# Designing an antibody against a clostridial cupin

An isoleucine sits on a strand of the target, a cupin domain-containing protein from Clostridia, with lysines and acidic residues nearby. The starting antibody Fv touches it with both heavy and light chains. All structures here are computed, and every verdict on binding comes from scoring those models, not from measurement.

Target sequence: MIRRKDELTKVVGPIEGGKGNITRELLIEGDELKNQAKVFAKLSVPVGGSVGLHEHNKDYEVYYILSGKGEVLDGDKIVQVNEGDVVYAINTKHYIENIGDEELVFLAVIINL

Starting antibody: VH: QVQLTESGPGLVAPSQSLSITCTVSGFSISTNFMHWVRQPPGKGLEWLVVILQDGSAFYNSALKSRLSISKDNSKSQVFLKMNSLQTDDTAMYYCARDSRMDYWGQGTTLTVSS VL: DIELTQSPATLSVTPGDSVSLSCRASQSVENQLHWYQQKSHESPRLLIKYASERESGIPSRFSGSGSGTDFTLSINSVETEDFGMYFCQQNEDMPFTFGGGTKLEIK

Modelled complex:
């Protein structure tokens, strides 16, 4: 099965109590996730927007930064991330905020443990 | 328009407790970090505490046993409490927002004196 | 905790001079280093974020550079309104910390 970019399900709204409206383009969804993942999506964060602070306990999350500039919480550290960087969150709180002047775009994957 | 306003008791006796409030407008404290920073007269800035979006907090390690932070998202208020006040706690107390402290209040003066 | 050491403690200059203020971190803060100006009887004002990015409304005579442990705030052609205190601050690692400040004063 091939899904074309114009056929992606789009969900727009705040994520995890963050700032602004995040566009999620669902790359695979529902039964396609085979109960192995919770999220496999491309996220677009407006300038000043964020995915709010949240925690992973029985899953882990990976962000792959496609474009823009982000700020993340990594344990007790605040770190800037750029195109090509990977964020890996397991057993921790994290957020990502768009700190650039253009849209922050990344792949987000939540895998069940 | 972003505004932060601190309010507090002004003068407090030693060994008493401080309670000061930061009231904000123009943004939400449910989506932003909030900090307290103090400045003794004629001295530099000392970071005290940050409260995260979910209400969890990180404290200045030297003051952690005396500090407590909380917030009320619906009232747009952040609260700082400090116990066992000493004369060297005399300072201007500021609140500031976000990880890079881009907006600051005007401060509220605390004097600890017998 | 990450210590920030600012030098010099005081800079005495004539308006029109160009100056550099130093901030040294006890360990790497990458680019999570910010600069604030505080004039007498005022709240701090953010000048430079992320080591080198001017905050909106800050004059172009202010610039920041550095990464890791060594950072510089530069003021090209100091104006009379620039006199006051300058602080660096790191938010790489909690607890956040400030430098001791540099006083920029008229010679």
């Amino acid at each position: 099965m091939i899904r074309r970019k114009d056929e992606l399900t789009k969900v727009v709204g705040p994520i995890e109590g963050g700032k602004g409206n995040i566009t999620r383009e669902l790359l695979i969804e529902g039964d396609e996730l085979k109960n192995q993942a919770k999220v496999f999506a491309k996220l677009s964060v407006p300038v000043g927007g964020s995915v709010g602070l949240h925690e992973h306990n029985k899953d882990y999350e990976v962000y792959y930064i496609l474009s823009g500039k982000g700020e993340v919480l990594d344990g007790d550290k605040i770190v800037q991330v750029n195109e090509g960087d990977v964020v890996y969150a397991i057993n921790t709180k994290h957020y990502i905020e768009n700190i650039g002047d253009e849209e922050l775009v990344f792949l987000a994957v939540i895998i069940n443990l | 328009q972003v505004q932060l306003t601190e309010s507090g008791p002004g003068l407090v006796a030693p060994s008493q407790s401080l309670s000061i409030t930061c009231t904000v407008s123009g943004f939400s404290i449910s989506t932003n970090f909030m900090h307290w920073v103090r400045q003794p007269p004629g001295k530099g800035l000392e970071w005290l505490v940050v409260i995260l979006q979910d209400g969890s907090a990180f404290y200045n390690s030297a003051l952690k046993s005396r500090l407590s932070i909380s917030k009320d998202n619906s009232k747009s208020q952040v609260f700082l409490k400090m116990n066992s006040l000493q004369t060297d706690d005399t300072a201007m107390y500021y609140c500031a927002r976000d990880s890079r402290m881009d907006y600051w209040g005007q401060g509220t003066t605390l004097t600890v004196s017998s | 905790d990450i210590e920030l050491t600012q030098s010099p403690a005081t800079l005495s200059v004539t308006p029109g001079d160009s100056v550099s203020l130093s901030c040294r971190a006890s360990q790497s803060v990458e680019n999570q280093l910010h600069w604030y100006q505080q004039k007498s009887h005022e709240s701090p004002r953010l000048l430079i974020k992320y080591a080198s990015e001017r905050e909106s409304g800050i004059p172009s005579r202010f610039s920041g550079s550095g990464s890791g442990t060594d950072f510089t705030l530069s003021i090209n052609s100091v104006e009379t309104e620039d006199f006051g205190m300058y602080f660096c601050q790191q938010n790489e690692d909690m607890p956040f910390t400030f430098g001791g400040g540099t006083k920029l004063e008229i010679k």

Numbering is sequential along each chain, not by an antibody convention. Each variant is built on and compared with the reference, the best design so far.

## Variant 1

Problem: Light Glu92, in CDR-L3, forms a backbone-to-backbone hydrogen bond with target Ile78. What does Glu92→Tyr do?

Solution: Predicted binding is far stronger, and this becomes the reference. Tyr92 keeps the backbone bond and lies against target Lys77 and Val79, though light Asn31 loses its hydrogen bond to target Gln80. The ring probably helps by covering nonpolar surface along the strand.

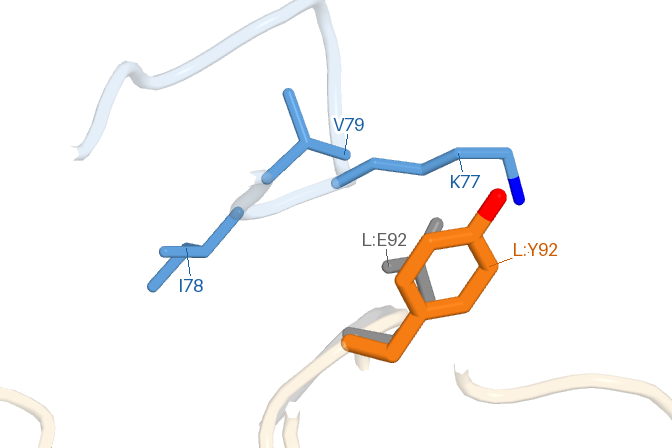
Light Glu92→Tyr beside target Lys77, Ile78 and Val79, with the old side chain gray, the new one orange and the target blue. Throughout, dashed lines are the polar contacts of just the one model drawn; the text goes by what most predictions agree on, which may be fewer bonds.

## Variant 2

Problem: Light Asp93 makes a salt bridge with target Lys77 but lies near target Asp76. How does Asp93→Leu fare?

Solution: It ranks higher and is carried forward. Leucine touches both target residues, while heavy Arg100 now sits near target Lys19. Relief from repulsion by Asp76 seems to outweigh the lost bridge.

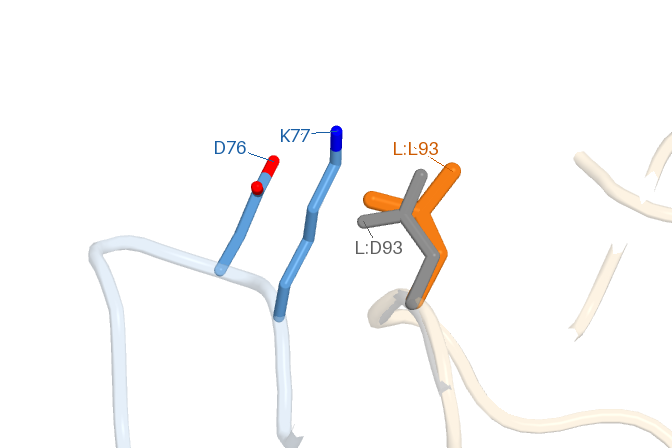
Light Asp93→Leu with target Asp76 and Lys77.

## Variant 3

Problem: Light Gln32, in CDR-L1, touches target Ile78 and hydrogen-bonds to its backbone and to target Glu71 and Gln80. What follows from Gln32→Met?

Solution: The rank is about the same, so the reference stays. Methionine rests against target Ile78 and Val79, and light Asn31 regains its bond to target Gln80. These gains may offset the lost hydrogen bonds.

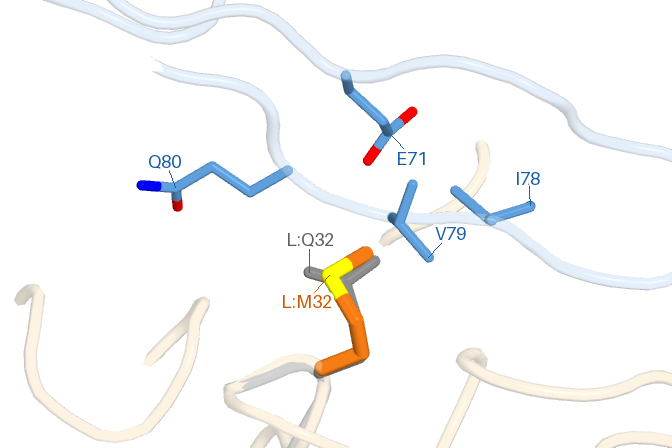
Light Gln32→Met with target Glu71, Ile78, Val79 and Gln80.

## Variant 4

Problem: Heavy Asp98, in CDR-H3, pairs with target Lys19 and lies near target Glu97. Light Tyr50, in CDR-L2, hydrogen-bonds to target Glu71 and touches target Gln80 and Ile99. What happens with heavy Asp98→Val and light Tyr50→Ile?

Solution: The variant is predicted to bind far more weakly, in a different pose. Val98 has no steady partner, and Ile50 meets target Glu7 instead. Losing tyrosine's hydroxyl and ring may unseat the antibody, but neither mutation is isolated.

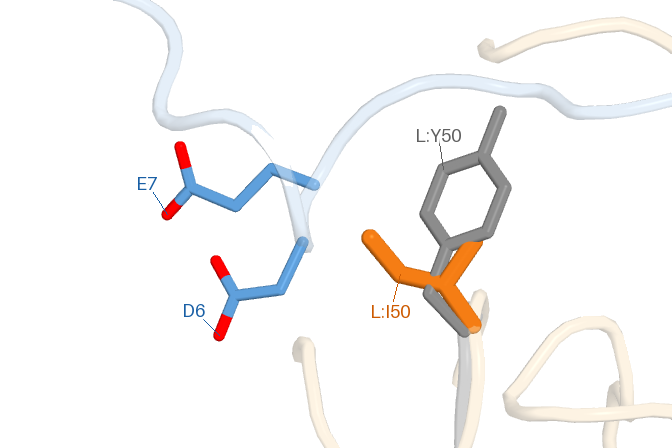
Light Tyr50→Ile near target Asp6 and Glu7, with the old binder overlaid on the new pose.

## Variant 5

Problem: Heavy Phe33, in CDR-H1, lies against target Ile78 and Tyr95. What is the effect of Phe33→Lys?

Solution: It ranks far lower, and the complex cannot be modelled with confidence. Burying a charge against these largely nonpolar side chains is probably costly.

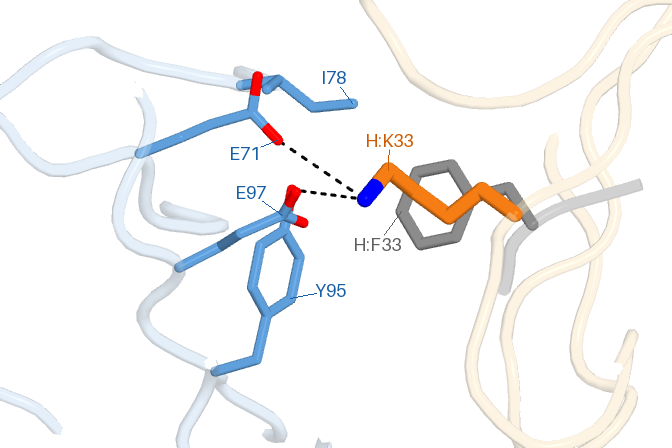
Heavy Phe33→Lys with target Glu71, Ile78, Tyr95 and Glu97.

## Variant 6

Problem: Light Leu93 touches target Asp76 and Lys77. How does Leu93→Lys compare?

Solution: Predicted binding is essentially unchanged, and leucine stays. Lysine touches the same residues, while light Met94 loses contact with target Ile78. This suggests that avoiding negative charge matters more here than having leucine specifically.

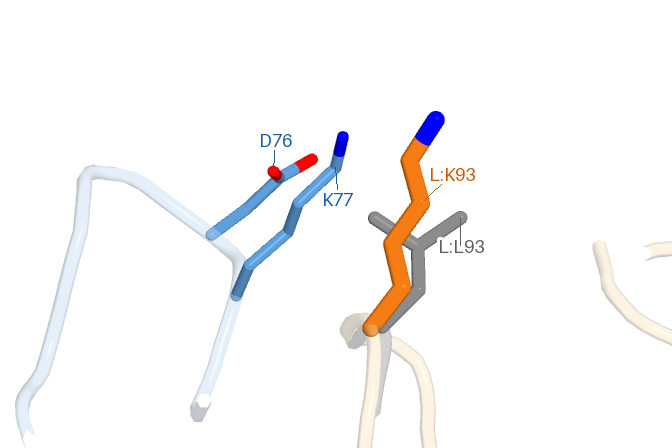
Light Leu93→Lys with target Asp76 and Lys77.

## Variant 7

Problem: Heavy Asn32 grazes target Lys19, and light Asn91 grazes target Glu71 and Ile78. What comes of heavy Asn32→Phe with light Asn91→Leu?

Solution: The pair is inferior by the score. Phe32 settles against target Lys19, Leu91 only brushes target Ile78, and light Gln32 loses its bond to target Gln80. The larger side chains may disturb the loops, though either could be responsible.

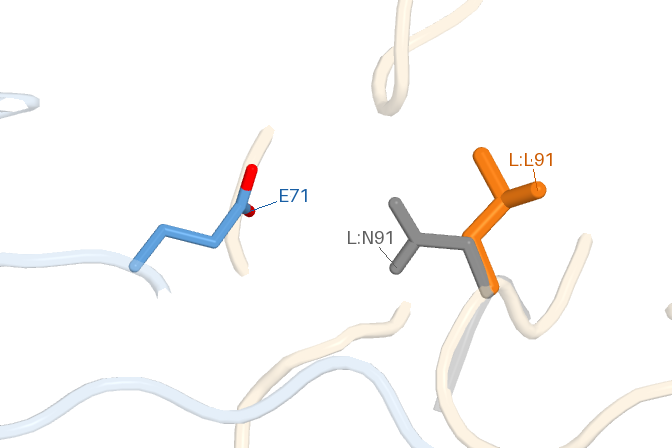
Light Asn91→Leu with target Glu71.

## Variant 8

Problem: Heavy Gln53, in CDR-H2, touches target Leu53, and heavy Asp98 lies between target Lys19 and Glu97. What do heavy Gln53→Met and Asp98→Ala do together?

Solution: They rank level with the reference, which stays. Met53 adds contact with target Tyr95, Ala98 has no steady partner, and heavy Arg100 loses its bridge to target Glu71. Gains and losses may cancel, and Asp98 appears dispensable in this combination.

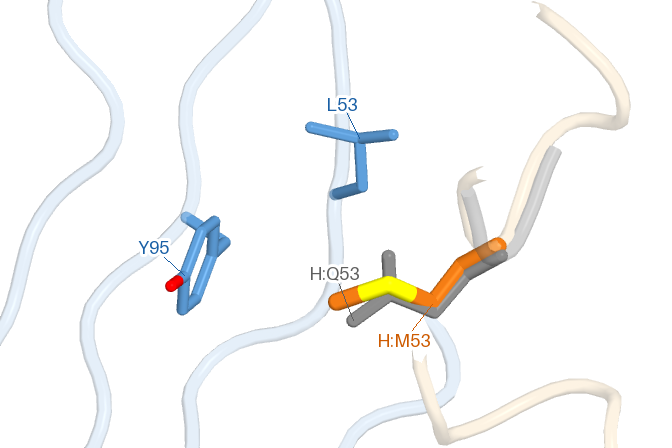
Heavy Gln53→Met with target Leu53 and Tyr95.

## Variant 9

Problem: Heavy Phe33 contacts target Ile78 and Tyr95, and light Leu93 contacts target Asp76 and Lys77. How do heavy Phe33→Trp and light Leu93→Asp fare?

Solution: Predicted binding is weaker. Trp33 keeps the same partners, and Asp93 restores both the bridge to Lys77 and the repulsion from Asp76. Several neighbouring contacts disappear, including heavy Gln53 with target Leu53. Variant 2 suggests that aspartate contributes to the drop, leaving tryptophan's share unknown.

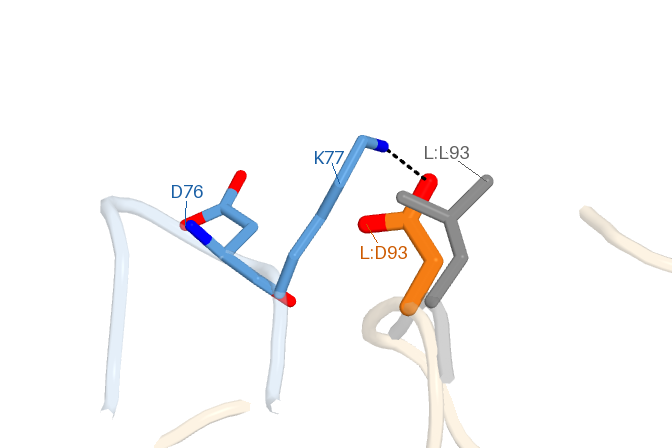
Light Leu93→Asp with target Asp76 and Lys77.

## Variant 10

Problem: Light Phe96, in CDR-L3, rests on target Ile78. What does Phe96→Trp change?

Solution: The variant ranks lower. Tryptophan touches the same residue, so the contacts do not explain the drop. Its larger ring may fit less well.

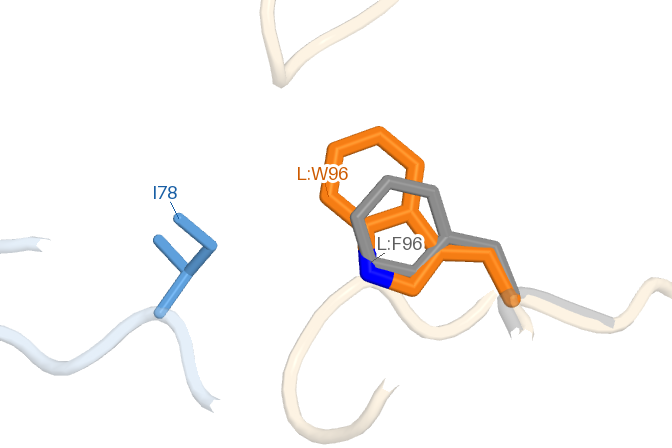
Light Phe96→Trp with target Ile78.

## Variant 11

Problem: Heavy Thr31, in CDR-H1, touches target Lys19 in a loop. What happens with Thr31→Asp?

Solution: The score hardly moves, and threonine stays. Aspartate touches the lysine without forming a salt bridge, which may be why the opposite charge brings no gain.

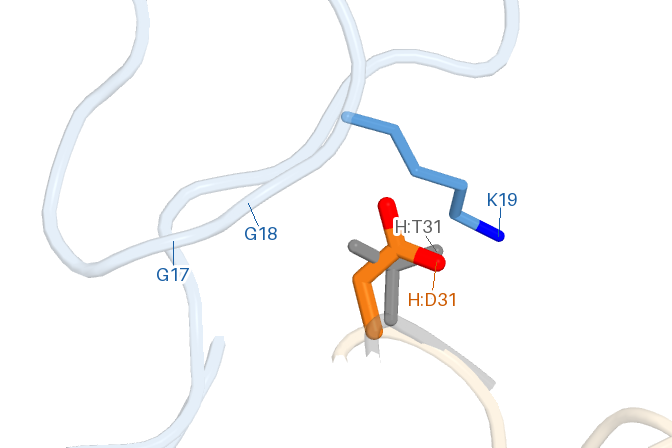
Heavy Thr31→Asp with target Gly17, Gly18 and Lys19.

## Variant 12

Problem: Light Asn31, in CDR-L1, only brushes target Gln80 in the reference. How does Asn31→His compare?

Solution: The two rank about equally, so the reference stays. Histidine's contact with Gln80 is just as faint, probably too faint to matter.

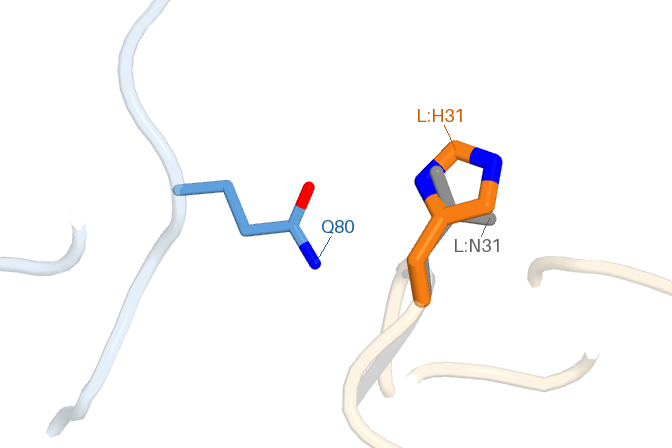
Light Asn31→His with target Gln80.

## Variant 13

Problem: Light Tyr50 hydrogen-bonds to target Glu71 and lies against it and target Gln80 and Ile99. What is the effect of Tyr50→Asn?

Solution: The variant is predicted to bind more weakly. Asn50 and light Asn31 bond to target Gln80, but position 50 no longer reaches Glu71 or Ile99. Light Gln32 also loses its bond to target Glu71 and its side-chain contact with target Ile78. Tyrosine's reach and broad ring seem hard to replace.

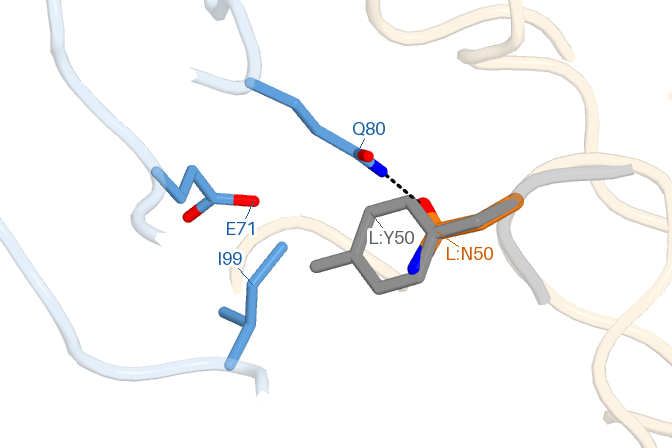
Light Tyr50→Asn with target Glu71, Gln80 and Ile99.

## Variant 14

Problem: Heavy Ser30, in CDR-H1, grazes target Gly17. What follows from Ser30→Asn?

Solution: Predicted binding is much the same, and serine stays. Asparagine makes no lasting contact, suggesting that this position lies at the margin of the interface.

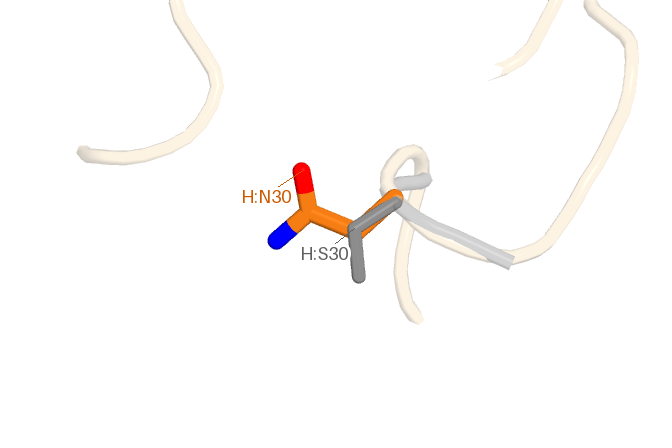
Heavy Ser30→Asn, with no target residue close enough to draw.

## Variant 15

Problem: Light Tyr92 covers target Lys77 and Val79 and bonds to target Ile78 through its backbone. How does Tyr92→Arg fare?

Solution: It is inferior by the score. Arginine keeps the backbone bond and touches Lys77 but misses Val79, and light Met94 loses contact with Ile78. Glutamate also missed Val79, so covering it is a likely source of tyrosine's advantage.

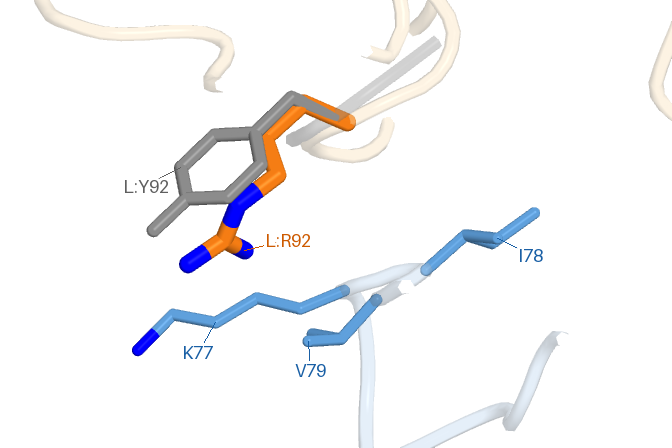
Light Tyr92→Arg with target Lys77, Ile78 and Val79.

## Variant 16

Problem: Heavy Gln53 touches target Leu53, and light Tyr50 contacts target Glu71, Gln80 and Ile99. What comes of heavy Gln53→Tyr with light Tyr50→Lys?

Solution: The pair ranks far lower, with no reliable placement on the target. Variant 13 makes the loss of Tyr50 a plausible cause, but the bulkier heavy Tyr53 could contribute too.

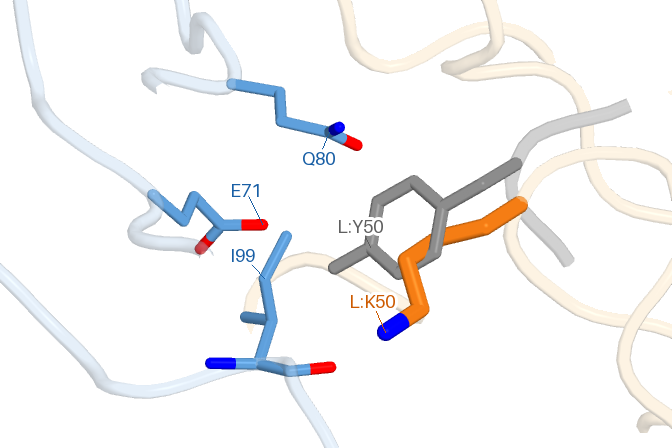
Light Tyr50→Lys with target Glu71, Gln80 and Ile99.

## Variant 17

Problem: Heavy Arg100, in CDR-H3, forms salt bridges with target Glu71 and Glu97 and lies near target Lys19. What does Arg100→Thr do?

Solution: Predicted binding is weaker. Threonine has no steady partner, and light Tyr50 no longer lies against target Glu71. Pairing with the glutamates probably outweighs any repulsion from Lys19.

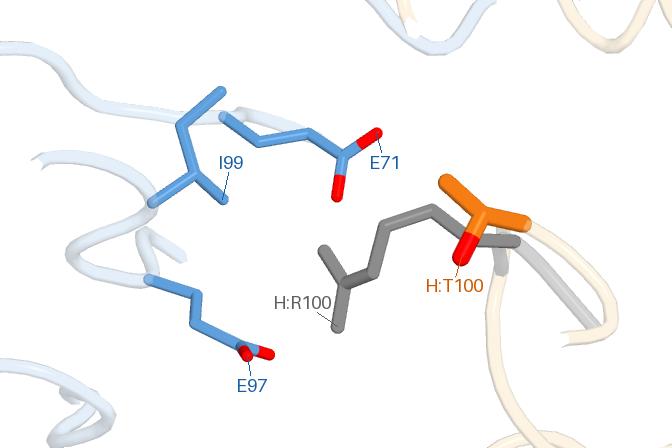
Heavy Arg100→Thr with target Glu71, Glu97 and Ile99.

## Variant 18

Problem: Heavy Phe33 touches target Ile78 and Tyr95, and light Gln32 hydrogen-bonds to target Glu71, Gln80 and the Ile78 backbone. What happens with heavy Phe33→Met and light Gln32→Met?

Solution: The pair ranks higher and becomes the reference. Met33 keeps only target Tyr95, while Met32 lies against target Glu71, Ile78 and Val79. Light Asn31 bonds to target Gln80, and light Met94 loses contact with target Ile78. Since Gln32→Met alone was neutral, the gain seems to need Met33, whether by itself or in combination. The contacts do not clearly explain why, though a flexible nonpolar side chain may ease the fit.

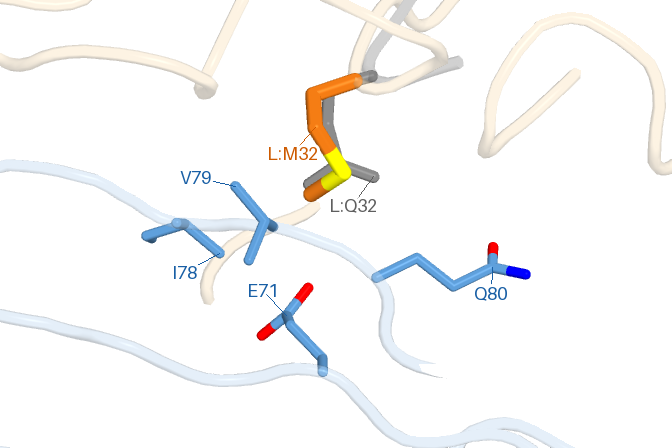
Light Gln32→Met with target Glu71, Ile78, Val79 and Gln80.

## The final design

Variant 18 is the best overall, carrying heavy Phe33→Met and light Gln32→Met, Glu92→Tyr and Asp93→Leu. It ranks far higher than the start, and its interface is predicted with confidence.

Final antibody: VH: QVQLTESGPGLVAPSQSLSITCTVSGFSISTNMMHWVRQPPGKGLEWLVVILQDGSAFYNSALKSRLSISKDNSKSQVFLKMNSLQTDDTAMYYCARDSRMDYWGQGTTLTVSS VL: DIELTQSPATLSVTPGDSVSLSCRASQSVENMLHWYQQKSHESPRLLIKYASERESGIPSRFSGSGSGTDFTLSINSVETEDFGMYFCQQNYLMPFTFGGGTKLEIK

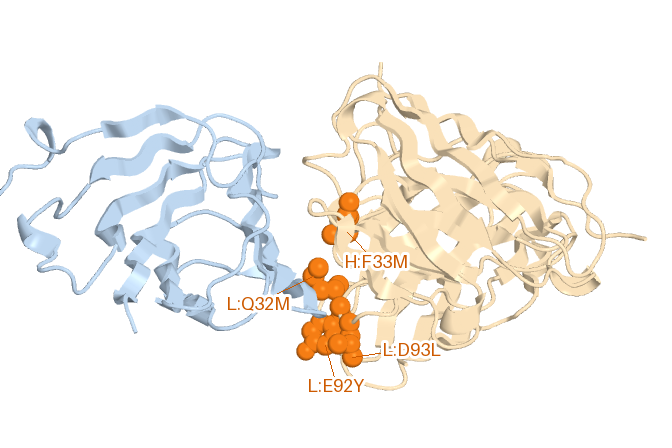
The final complex, with the target pale blue, the antibody pale orange and the mutated side chains as orange spheres.

## What the target wants

The predictions favor covering the target stretch from Asp76 to Val79 with largely nonpolar side chains, while light 92 and 94 hydrogen-bond to its backbone. That means tyrosine at light 92, phenylalanine rather than tryptophan at light 96, and leucine or lysine rather than aspartate at light 93. Methionine at heavy 33, against target Tyr95, is favored when paired with methionine at light 32.

Around target Glu71 and Glu97, the models favor long side chains with polar tips: heavy Arg100 for salt bridges and light Tyr50 for a hydrogen bond and ring contact. Heavy Asp54 and light Glu53 pair with target Lys93 and Lys69, respectively, but are untested. Heavy 30 and 31 and light 31 tolerate the mutations tried.

The predictions argue against lysine at heavy 33, negative charge beside target Asp76, and shortening heavy Arg100 or light Tyr50.